Fitting a nanobody to a transposase domain from Clostridium

The surface in question is a patch of helix, loop and strand on an IS30-like transposase protein from Clostridium, which carries a helix-turn-helix domain. It mixes greasy side chains (leucine, isoleucine, valine, proline) with tyrosine and positively charged lysine and arginine, and it leaves some backbone groups within reach of a partner. The binder is a nanobody, which meets the target through three loops, CDR1, CDR2 and CDR3. Everything below, structures and binding outcomes alike, was computed from models of the two proteins together; nothing was measured.

Target sequence: MYHSNINTESRKNKHLNYEERITIQLRLKDGLTPYKIAKELGRPINTILNEIRRGTTTQIKQGNNVEVYLADTGEDVYKKASFKFLSYF

Starting nanobody: QVQLVESGGGLVQPGGSLRLSCAASGFEISFYNMYWVRQAPGKGPEWLSHMNGFYNNIKYTDSVKGRFTISRDNAKNTLYLQMNSLKPDDTAVYYCVARDDGDDDIEYWGQGTQVTVSS

Here is the predicted structure of the unmutated complex.
Amino acid sequence: MYHSNINTESRKNKHLNYEERITIQLRLKDGLTPYKIAKELGRPINTILNEIRRGTTTQIKQGNNVEVYLADTGEDVYKKASFKFLSYF
Amino acid sequence: QVQLVESGGGLVQPGGSLRLSCAASGFEISFYNMYWVRQAPGKGPEWLSHMNGFYNNIKYTDSVKGRFTISRDNAKNTLYLQMNSLKPDDTAVYYCVARDDGDDDIEYWGQGTQVTVSS
């Protein structure tokens, strides 16, 4: 698992780490908007919105479609996209 | 540009039903706290119902509980209010409101749609 101590330069321009993705997951369950989550993490709002879009899947629960954000999904999708860019150019 | 556009209001008899719609553009409604608010003539605004957060935590005021149902369709980016068993006291302009929960207390309001319940 990638997990590192955050410093100012790393957080300023770094991609989200797994701990930050877990925070997003927990705060969405707590009912916070992405704006408040971005403020808590010290990240631009679009970084949080793009992560939520990346890590959200539609699941069927009791015959209804529900959208679920999971940090594991967000990290997995992100890693696959990053591998594609780095590996083939 | 953020925009909220309500529709579906009109004149209805007591005991009737209406379904209000709120089409949102410029943002995704699943990322905001969404509300229905009504204002009757000469009264302050009454916050009727909300869908709070990404996972749809829903609450209603006592005056509409059991009669009104809030819902949303994320694919259409549209919020709904199903109003059943309407009473003359439900006569008001109905507004759709989007709030982020940040420190700026930013609220976006639609233009409102008139609901009139008359015998």
């Amino acid at each position: 698992m990638y997990h590192s101590n955050i410093n100012t330069e790393s957080r300023k321009n770094k991609h989200l780490n797994y701990e930050e993705r877990i925070t997003i997951q927990l705060r969405l369950k707590d009912g916070l908007t992405p704006y408040k989550i971005a403020k808590e993490l010290g990240r631009p709002i679009n970084t949080i919105l793009n992560e939520i879009r990346r890590g959200t899947t539609t699941q069927i629960k009791q015959g209804n479609n529900v959208e679920v954000y999971l940090a594991d999904t967000g990290e997995d999708v992100y890693k696959k996209a990053s591998f594609k860019f780095l590996s083939y150019f | 540009q953020v925009q909220l556009v309500e529709s579906g209001g009109g004149l209805v008899q007591p005991g009737g039903s209406l379904r209000l719609s709120c089409a949102a553009s410029g943002f995704e409604i699943s990322f905001y706290n969404m509300y229905w608010v009504r204002q009757a003539p000469g009264k302050g605004p009454e916050w009727l119902s909300h869908m709070n957060g990404f996972y749809n935590n829903i609450k209603y005021t006592d005056s509409v509980k059991g009669r009104f149902t809030i819902s949303r369709d994320n694919a259409k980016n549209t919020l709904y209010l199903q109003m059943n068993s309407l009473k003359p006291d439900d006569t008001a302009v109905y507004y759709c409101v989007a709030r982020d929960d940040g420190d700026d207390d930013i609220e976006y309001w639609g233009q409102g749609t008139q609901v009139t319940v008359s015998s």

Residues are numbered sequentially along each chain. In the starting model, binder Phe31 in CDR1 sat against target Pro34, Leu49, Ile52 and Arg53, while binder Glu28 formed a salt bridge with that same Arg53. In CDR2, binder Phe54 covered target Leu28, Ile52, Thr56 and Glu67, and its neighbor Tyr55 lay on target Leu28, Lys29 and Val68. In CDR3, binder Asp100 rested on target Tyr35, Asp101 met Thr33 and Lys36, and Asp103 paired with Lys39. Each mutant below was compared with the best design so far, called the template.

The first mutant changed tyrosine 55 to phenylalanine, in CDR2. Under this swap, the predicted affinity of the binder moved downward. Tyr55 had packed on target Leu28, Lys29 and Val68, and its side chain had hydrogen-bonded to the backbone of target Tyr69. The model of the mutant was too uncertain to show what replaced those contacts. Phenylalanine lacks the hydroxyl, so the lost hydrogen bond may have mattered in this template, which was kept.

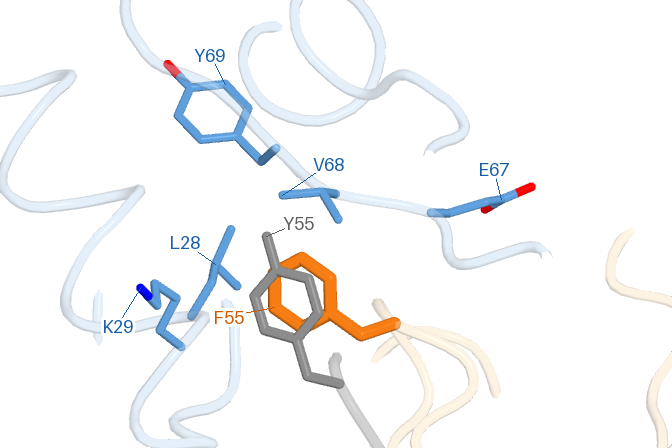
Tyrosine 55 to phenylalanine, with the old side chain in gray, the new one in orange and target Leu28, Lys29, Glu67, Val68 and Tyr69 in blue. The close-ups each come from a single predicted structure, whose polar contacts are dashed; the text goes by what most predictions agree on, which may be fewer bonds.

Next, asparagine 33 in CDR1 became arginine. The mutant behaved as a much improved binder in the predictions, and it became the new template. Asn33 had made only slight contact with target Thr33, whereas the Arg33 side chain hydrogen-bonded to the backbone of target Gly31. Binder Asn52 also gained a hydrogen bond to that backbone, and Tyr55 a backbone-to-backbone one with target Glu67. Binder Asp101 lost its hydrogen bonds to target Thr33 and its packing on Lys36. The likely reason for the net gain is that arginine is longer than asparagine and still polar, so it could reach a backbone partner.

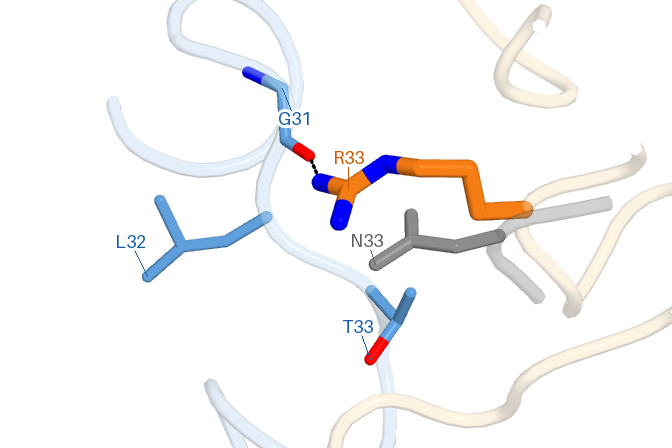
Asparagine 33 to arginine, shown with target Gly31, Leu32 and Thr33.

Binding was then evaluated for aspartate 100 to glycine, in CDR3, a swap predicted to hurt it. Asp100 had used its backbone to hydrogen-bond target Thr33 and its side chain to pack on target Tyr35. Gly100 kept the first contact and lost the second. With no side chain, glycine had nothing to lay against the tyrosine, which probably explains the drop. The template stayed.

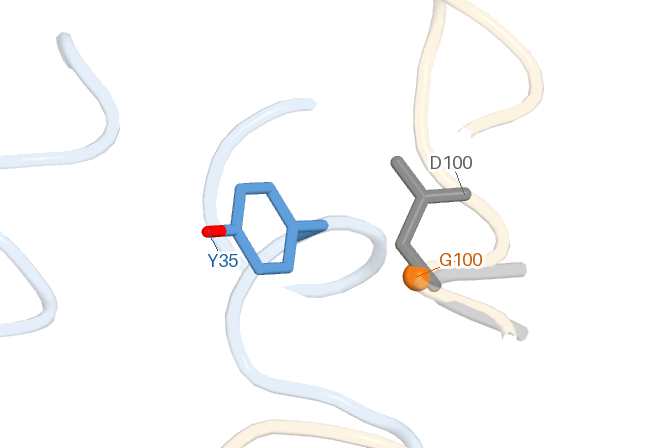
Aspartate 100 to glycine, shown with target Tyr35.

Phenylalanine 31 to isoleucine on the binder: predicted binding far down vs. the template, which was retained. Phe31 packed on target Pro34, Leu49 and Arg53, and the mutant gave no trustworthy model to compare. Isoleucine is greasy too, so hydrophobicity alone was apparently not enough; the aromatic ring seems to matter here.

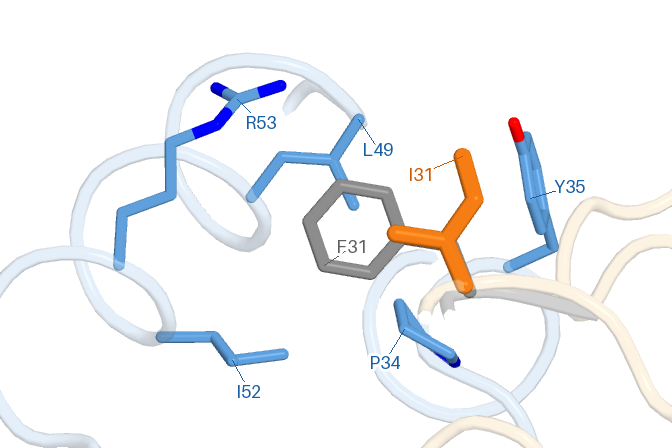
Phenylalanine 31 to isoleucine, laid onto the earlier design's pose, with target Pro34, Tyr35, Leu49, Ile52 and Arg53.

One position along, tyrosine 32 was changed to tryptophan. This mutant was annotated as strongly affinity-lowering, again a prediction, and was dropped. Tyr32 had packed on target Tyr35 and hydrogen-bonded to it. No dependable placement emerged for Trp32. Tryptophan is the larger side chain, and its extra bulk may not have been tolerated.

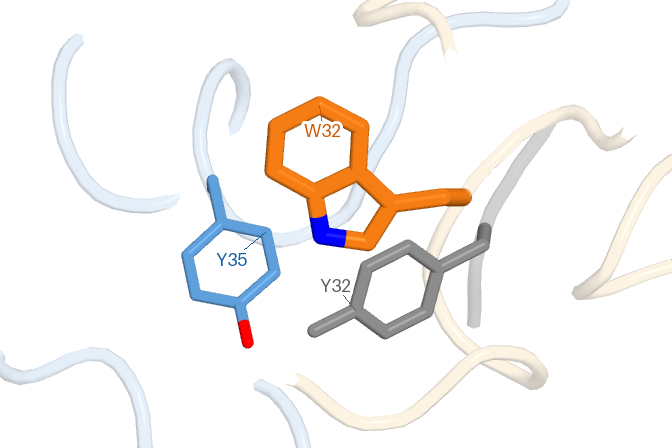
Tyrosine 32 to tryptophan, shown with target Tyr35.

Position 31 came up again, this time as phenylalanine to aspartate. Under this swap, the expected affinity moved sharply downward, and the template stood. The same packing on target Pro34, Leu49 and Arg53 was at stake, and the model of the mutant could not be relied on. Aspartate is small and charged, a poor stand-in for an aromatic ring against proline and leucine. The nearby positive charge of Arg53 evidently did not make up for that.

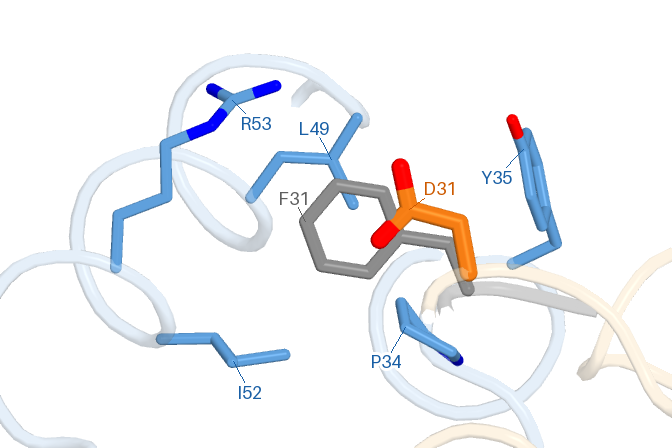
Phenylalanine 31 to aspartate, laid onto the earlier design's pose, with target Pro34, Tyr35, Leu49, Ile52 and Arg53.

In CDR3, glycine 102 was replaced by arginine. The mutant behaved as a badly compromised binder in the computed ranking and was set aside. Gly102 had only brushed target Tyr35, and the modelling could not settle where Arg102 would go. A long side chain where there had been none probably did not fit.

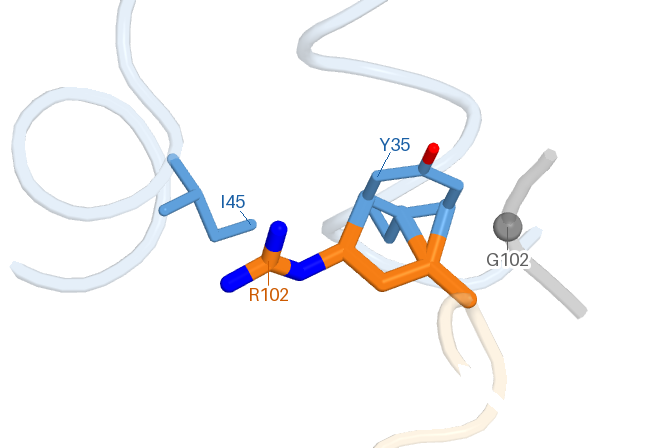
Glycine 102 to arginine, shown with target Tyr35 and Ile45.

Binding was also evaluated for glycine 102 to phenylalanine, which was predicted to hurt it badly, so the template did not change. The starting contact was the same light touch on target Tyr35, and once more the complex could not be modelled with certainty. Phenylalanine carries no charge, so bulk is the simplest explanation that covers both swaps at this position.

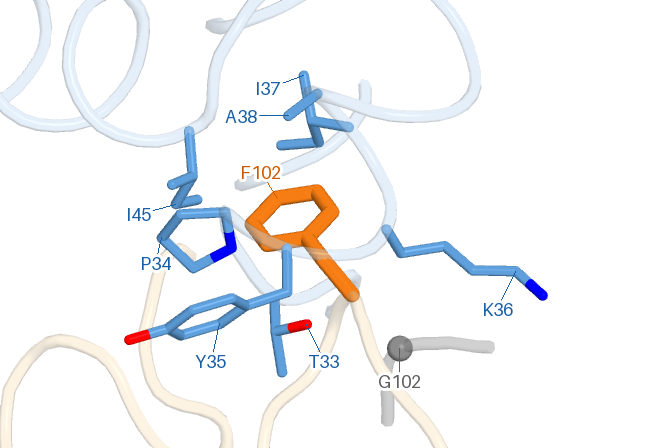
Glycine 102 to phenylalanine, laid onto the earlier design's pose, with target Thr33, Pro34, Tyr35, Lys36, Ile37, Ala38 and Ile45.

The next mutant combined three swaps: phenylalanine 31 to tyrosine, aspartate 101 to glutamine and aspartate 103 to serine. Predicted binding was far down vs. the template, which held its place. Phe31 had its usual packing, Asp101 lightly touched target Thr33 and Lys36, and Asp103 formed a salt bridge with Lys39. None of the replacements could be placed reliably. Serine cannot supply the charge for that salt bridge, but with three changes at once the blame cannot be assigned.

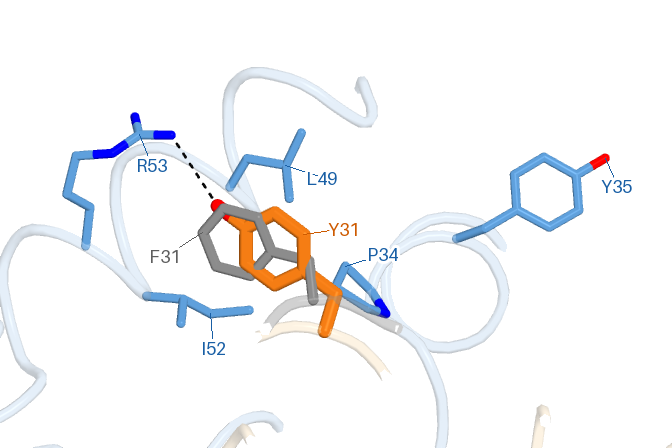
Phenylalanine 31 to tyrosine, shown with target Pro34, Tyr35, Leu49, Ile52 and Arg53.

Aspartate 100 to asparagine followed. This mutant was annotated as affinity-enhancing by prediction, and it became the template. Asn100 kept both contacts of Asp100: the backbone hydrogen bond to target Thr33 and the packing on Tyr35. The contacts therefore do not explain the gain. The two side chains are similar in size, so losing the negative charge may be what helped.

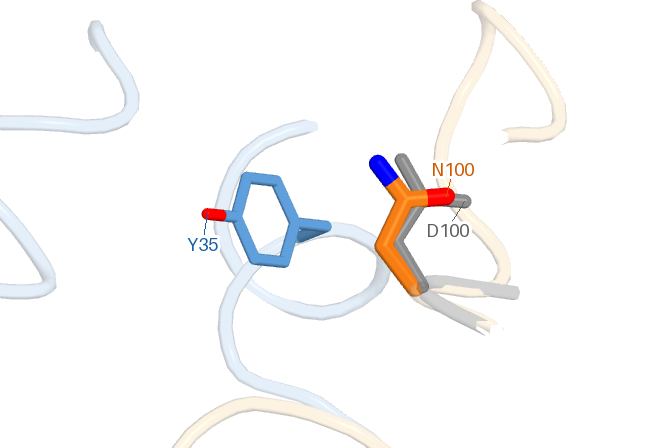
Aspartate 100 to asparagine, shown with target Tyr35.

Another triple mutant changed asparagine 52 to threonine, tyrosine 55 to phenylalanine and aspartate 103 to proline. Under these swaps, the modelled affinity moved upward, and the mutant became the template. Thr52 still packed on target Gly31 but lost the hydrogen bond to its backbone. Phe55 gave up the side-chain hydrogen bond to the Tyr69 backbone, packed on Tyr69 instead, and kept its other contacts. Pro103 stayed against Lys39 without the salt bridge. Binder Asn57 gained a hydrogen bond to the backbone of target Leu28. Several polar contacts were thus exchanged for packing, but which swap helped is unknown.

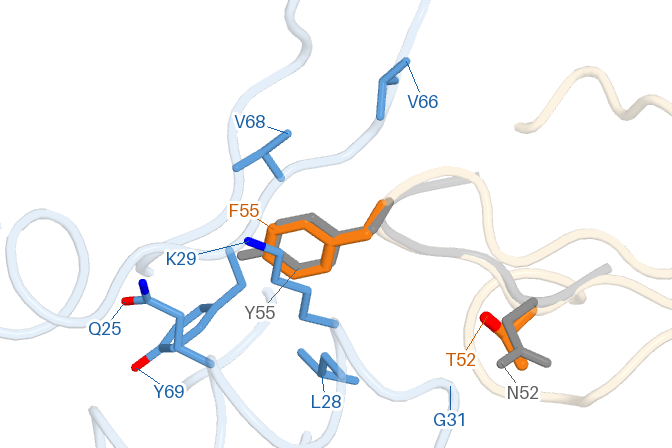
Tyrosine 55 to phenylalanine and asparagine 52 to threonine, shown with target Gln25, Leu28, Lys29, Gly31, Val66, Val68 and Tyr69.

Phenylalanine 54 to tyrosine, in CDR2, behaved as a binder roughly equivalent to the template in the predictions, so the template was not replaced. Both side chains packed on target Leu28, Ile52, Thr56 and Glu67. The shared aromatic ring probably does the work, with the added hydroxyl making little difference.

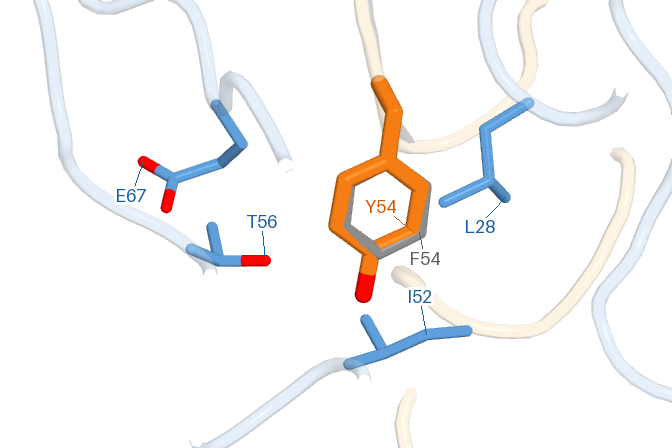
Phenylalanine 54 to tyrosine, shown with target Leu28, Ile52, Thr56 and Glu67.

Binding was next evaluated for phenylalanine 55 back to tyrosine, which by prediction neither helped nor hurt it appreciably; the template remained. Tyr55 regained the hydrogen bond to the Tyr69 backbone and lost the packing on Tyr69, which looks like an even trade. The hydroxyl that may have counted in the starting design made little difference here, so its value seems to depend on the surrounding residues.

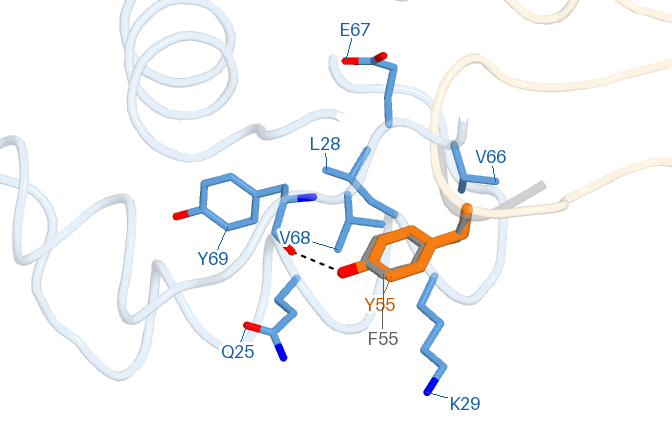
Phenylalanine 55 to tyrosine, shown with target Gln25, Leu28, Lys29, Val66, Glu67, Val68 and Tyr69.

A further triple mutant carried phenylalanine 31 to serine, tyrosine 32 to methionine and asparagine 57 to leucine. Predicted binding was far down vs. the template, which was kept. At stake were Phe31's packing, Tyr32's packing on target Tyr35, and Asn57's side-chain hydrogen bonds to the backbones of Leu28 and Lys29. The model was too unsure to show what survived. Both aromatic rings and a polar group went together, so their shares cannot be separated.

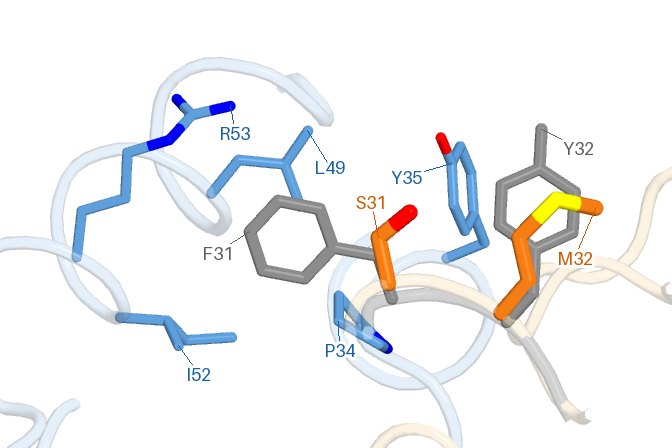
Phenylalanine 31 to serine and tyrosine 32 to methionine, laid onto the earlier design's pose, with target Pro34, Tyr35, Leu49, Ile52 and Arg53.

Asparagine 100 was then changed to tyrosine, a mutant annotated as strongly affinity-lowering, by prediction, and not carried forward. Asn100 had packed on target Tyr35 and hydrogen-bonded Thr33 through its backbone. No clear arrangement was found for Tyr100. The larger side chain was probably too big for the space.

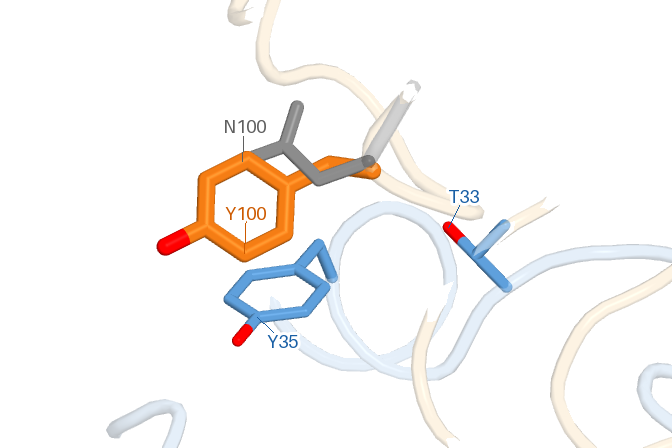
Asparagine 100 to tyrosine, laid onto the earlier design's pose, with target Thr33 and Tyr35.

Under arginine 33 to glycine, in CDR1, the predicted affinity moved steeply downward, and the template stayed. The hydrogen bond from Arg33 to the backbone of target Gly31 disappeared, leaving a faint touch on Thr33. Glycine has no side chain to make that bond, which is the likely cause.

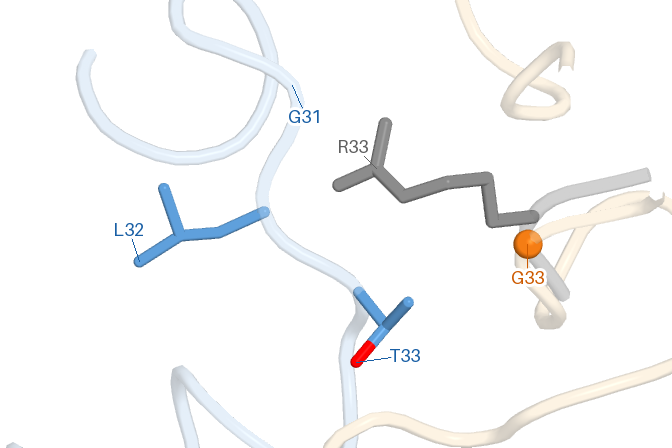
Arginine 33 to glycine, shown with target Gly31, Leu32 and Thr33.

Finally, asparagine 100 to glycine behaved as a compromised binder in the predictions, and the template stood. Gly100 kept the backbone hydrogen bond to target Thr33 but lost the packing on Tyr35. Binder Tyr32 gained a hydrogen bond to Tyr35, which evidently did not compensate. As with aspartate at this position, the missing side chain is the probable reason.

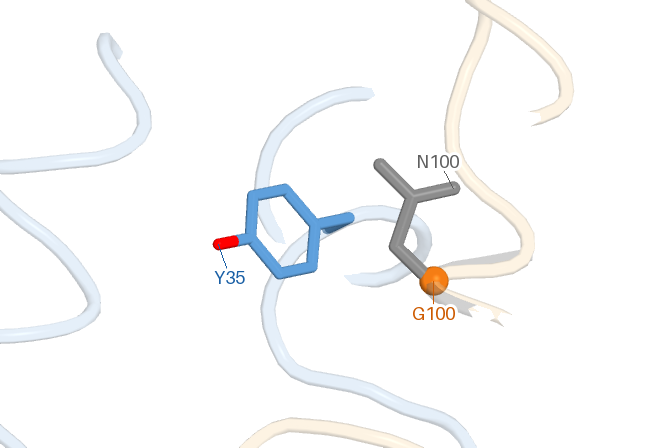
Asparagine 100 to glycine, shown with target Tyr35.

The best design overall was therefore the template set by the asparagine 52, tyrosine 55 and aspartate 103 triple mutant, which also carried Arg33 and Asn100. It was predicted to bind far better than the starting nanobody.

Final nanobody: QVQLVESGGGLVQPGGSLRLSCAASGFEISFYRMYWVRQAPGKGPEWLSHMTGFFNNIKYTDSVKGRFTISRDNAKNTLYLQMNSLKPDDTAVYYCVARNDGPDDIEYWGQGTQVTVSS

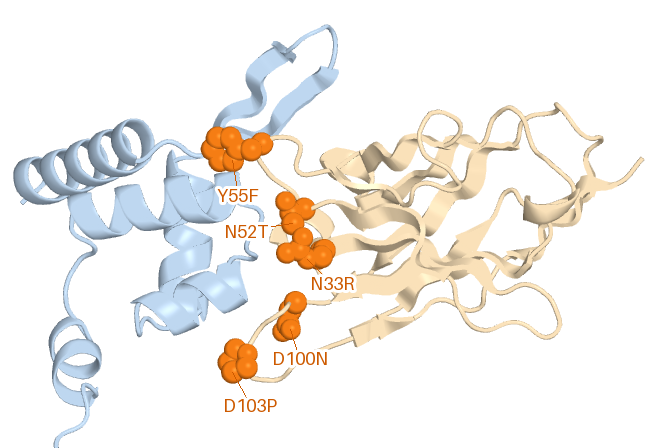
The whole final complex, with the target in pale blue, the binder in pale orange and the side chains that differ from the start as orange spheres.

What does this target want from a binder? The predictions favor phenylalanine at binder position 31, against target Pro34, Leu49 and Arg53; isoleucine and aspartate each failed there alone. Position 32 favors tyrosine against target Tyr35, and tryptophan looks too large. Position 33 wants a long polar side chain that reaches the Gly31 backbone, and arginine had the clearest support of any single swap. Positions 54 and 55 want aromatic rings over Leu28 and its neighbors, with phenylalanine and tyrosine about interchangeable in the final setting. Position 100 favors a compact side chain on Tyr35: asparagine ranked above aspartate, while glycine gave too little and tyrosine probably too much. Position 102 is best left as glycine.

Other points are less certain. Threonine 52 and proline 103 were tested only in company, so their own worth is open, though the salt bridge to Lys39 does not appear essential. Asn57 and Asp101 were likewise never changed alone, and the salt bridge from Glu28 to target Arg53 was never tested. The predictions advise against bulk at positions 100 and 102, and against giving up the aromatic ring at 31 or the reach of arginine at 33.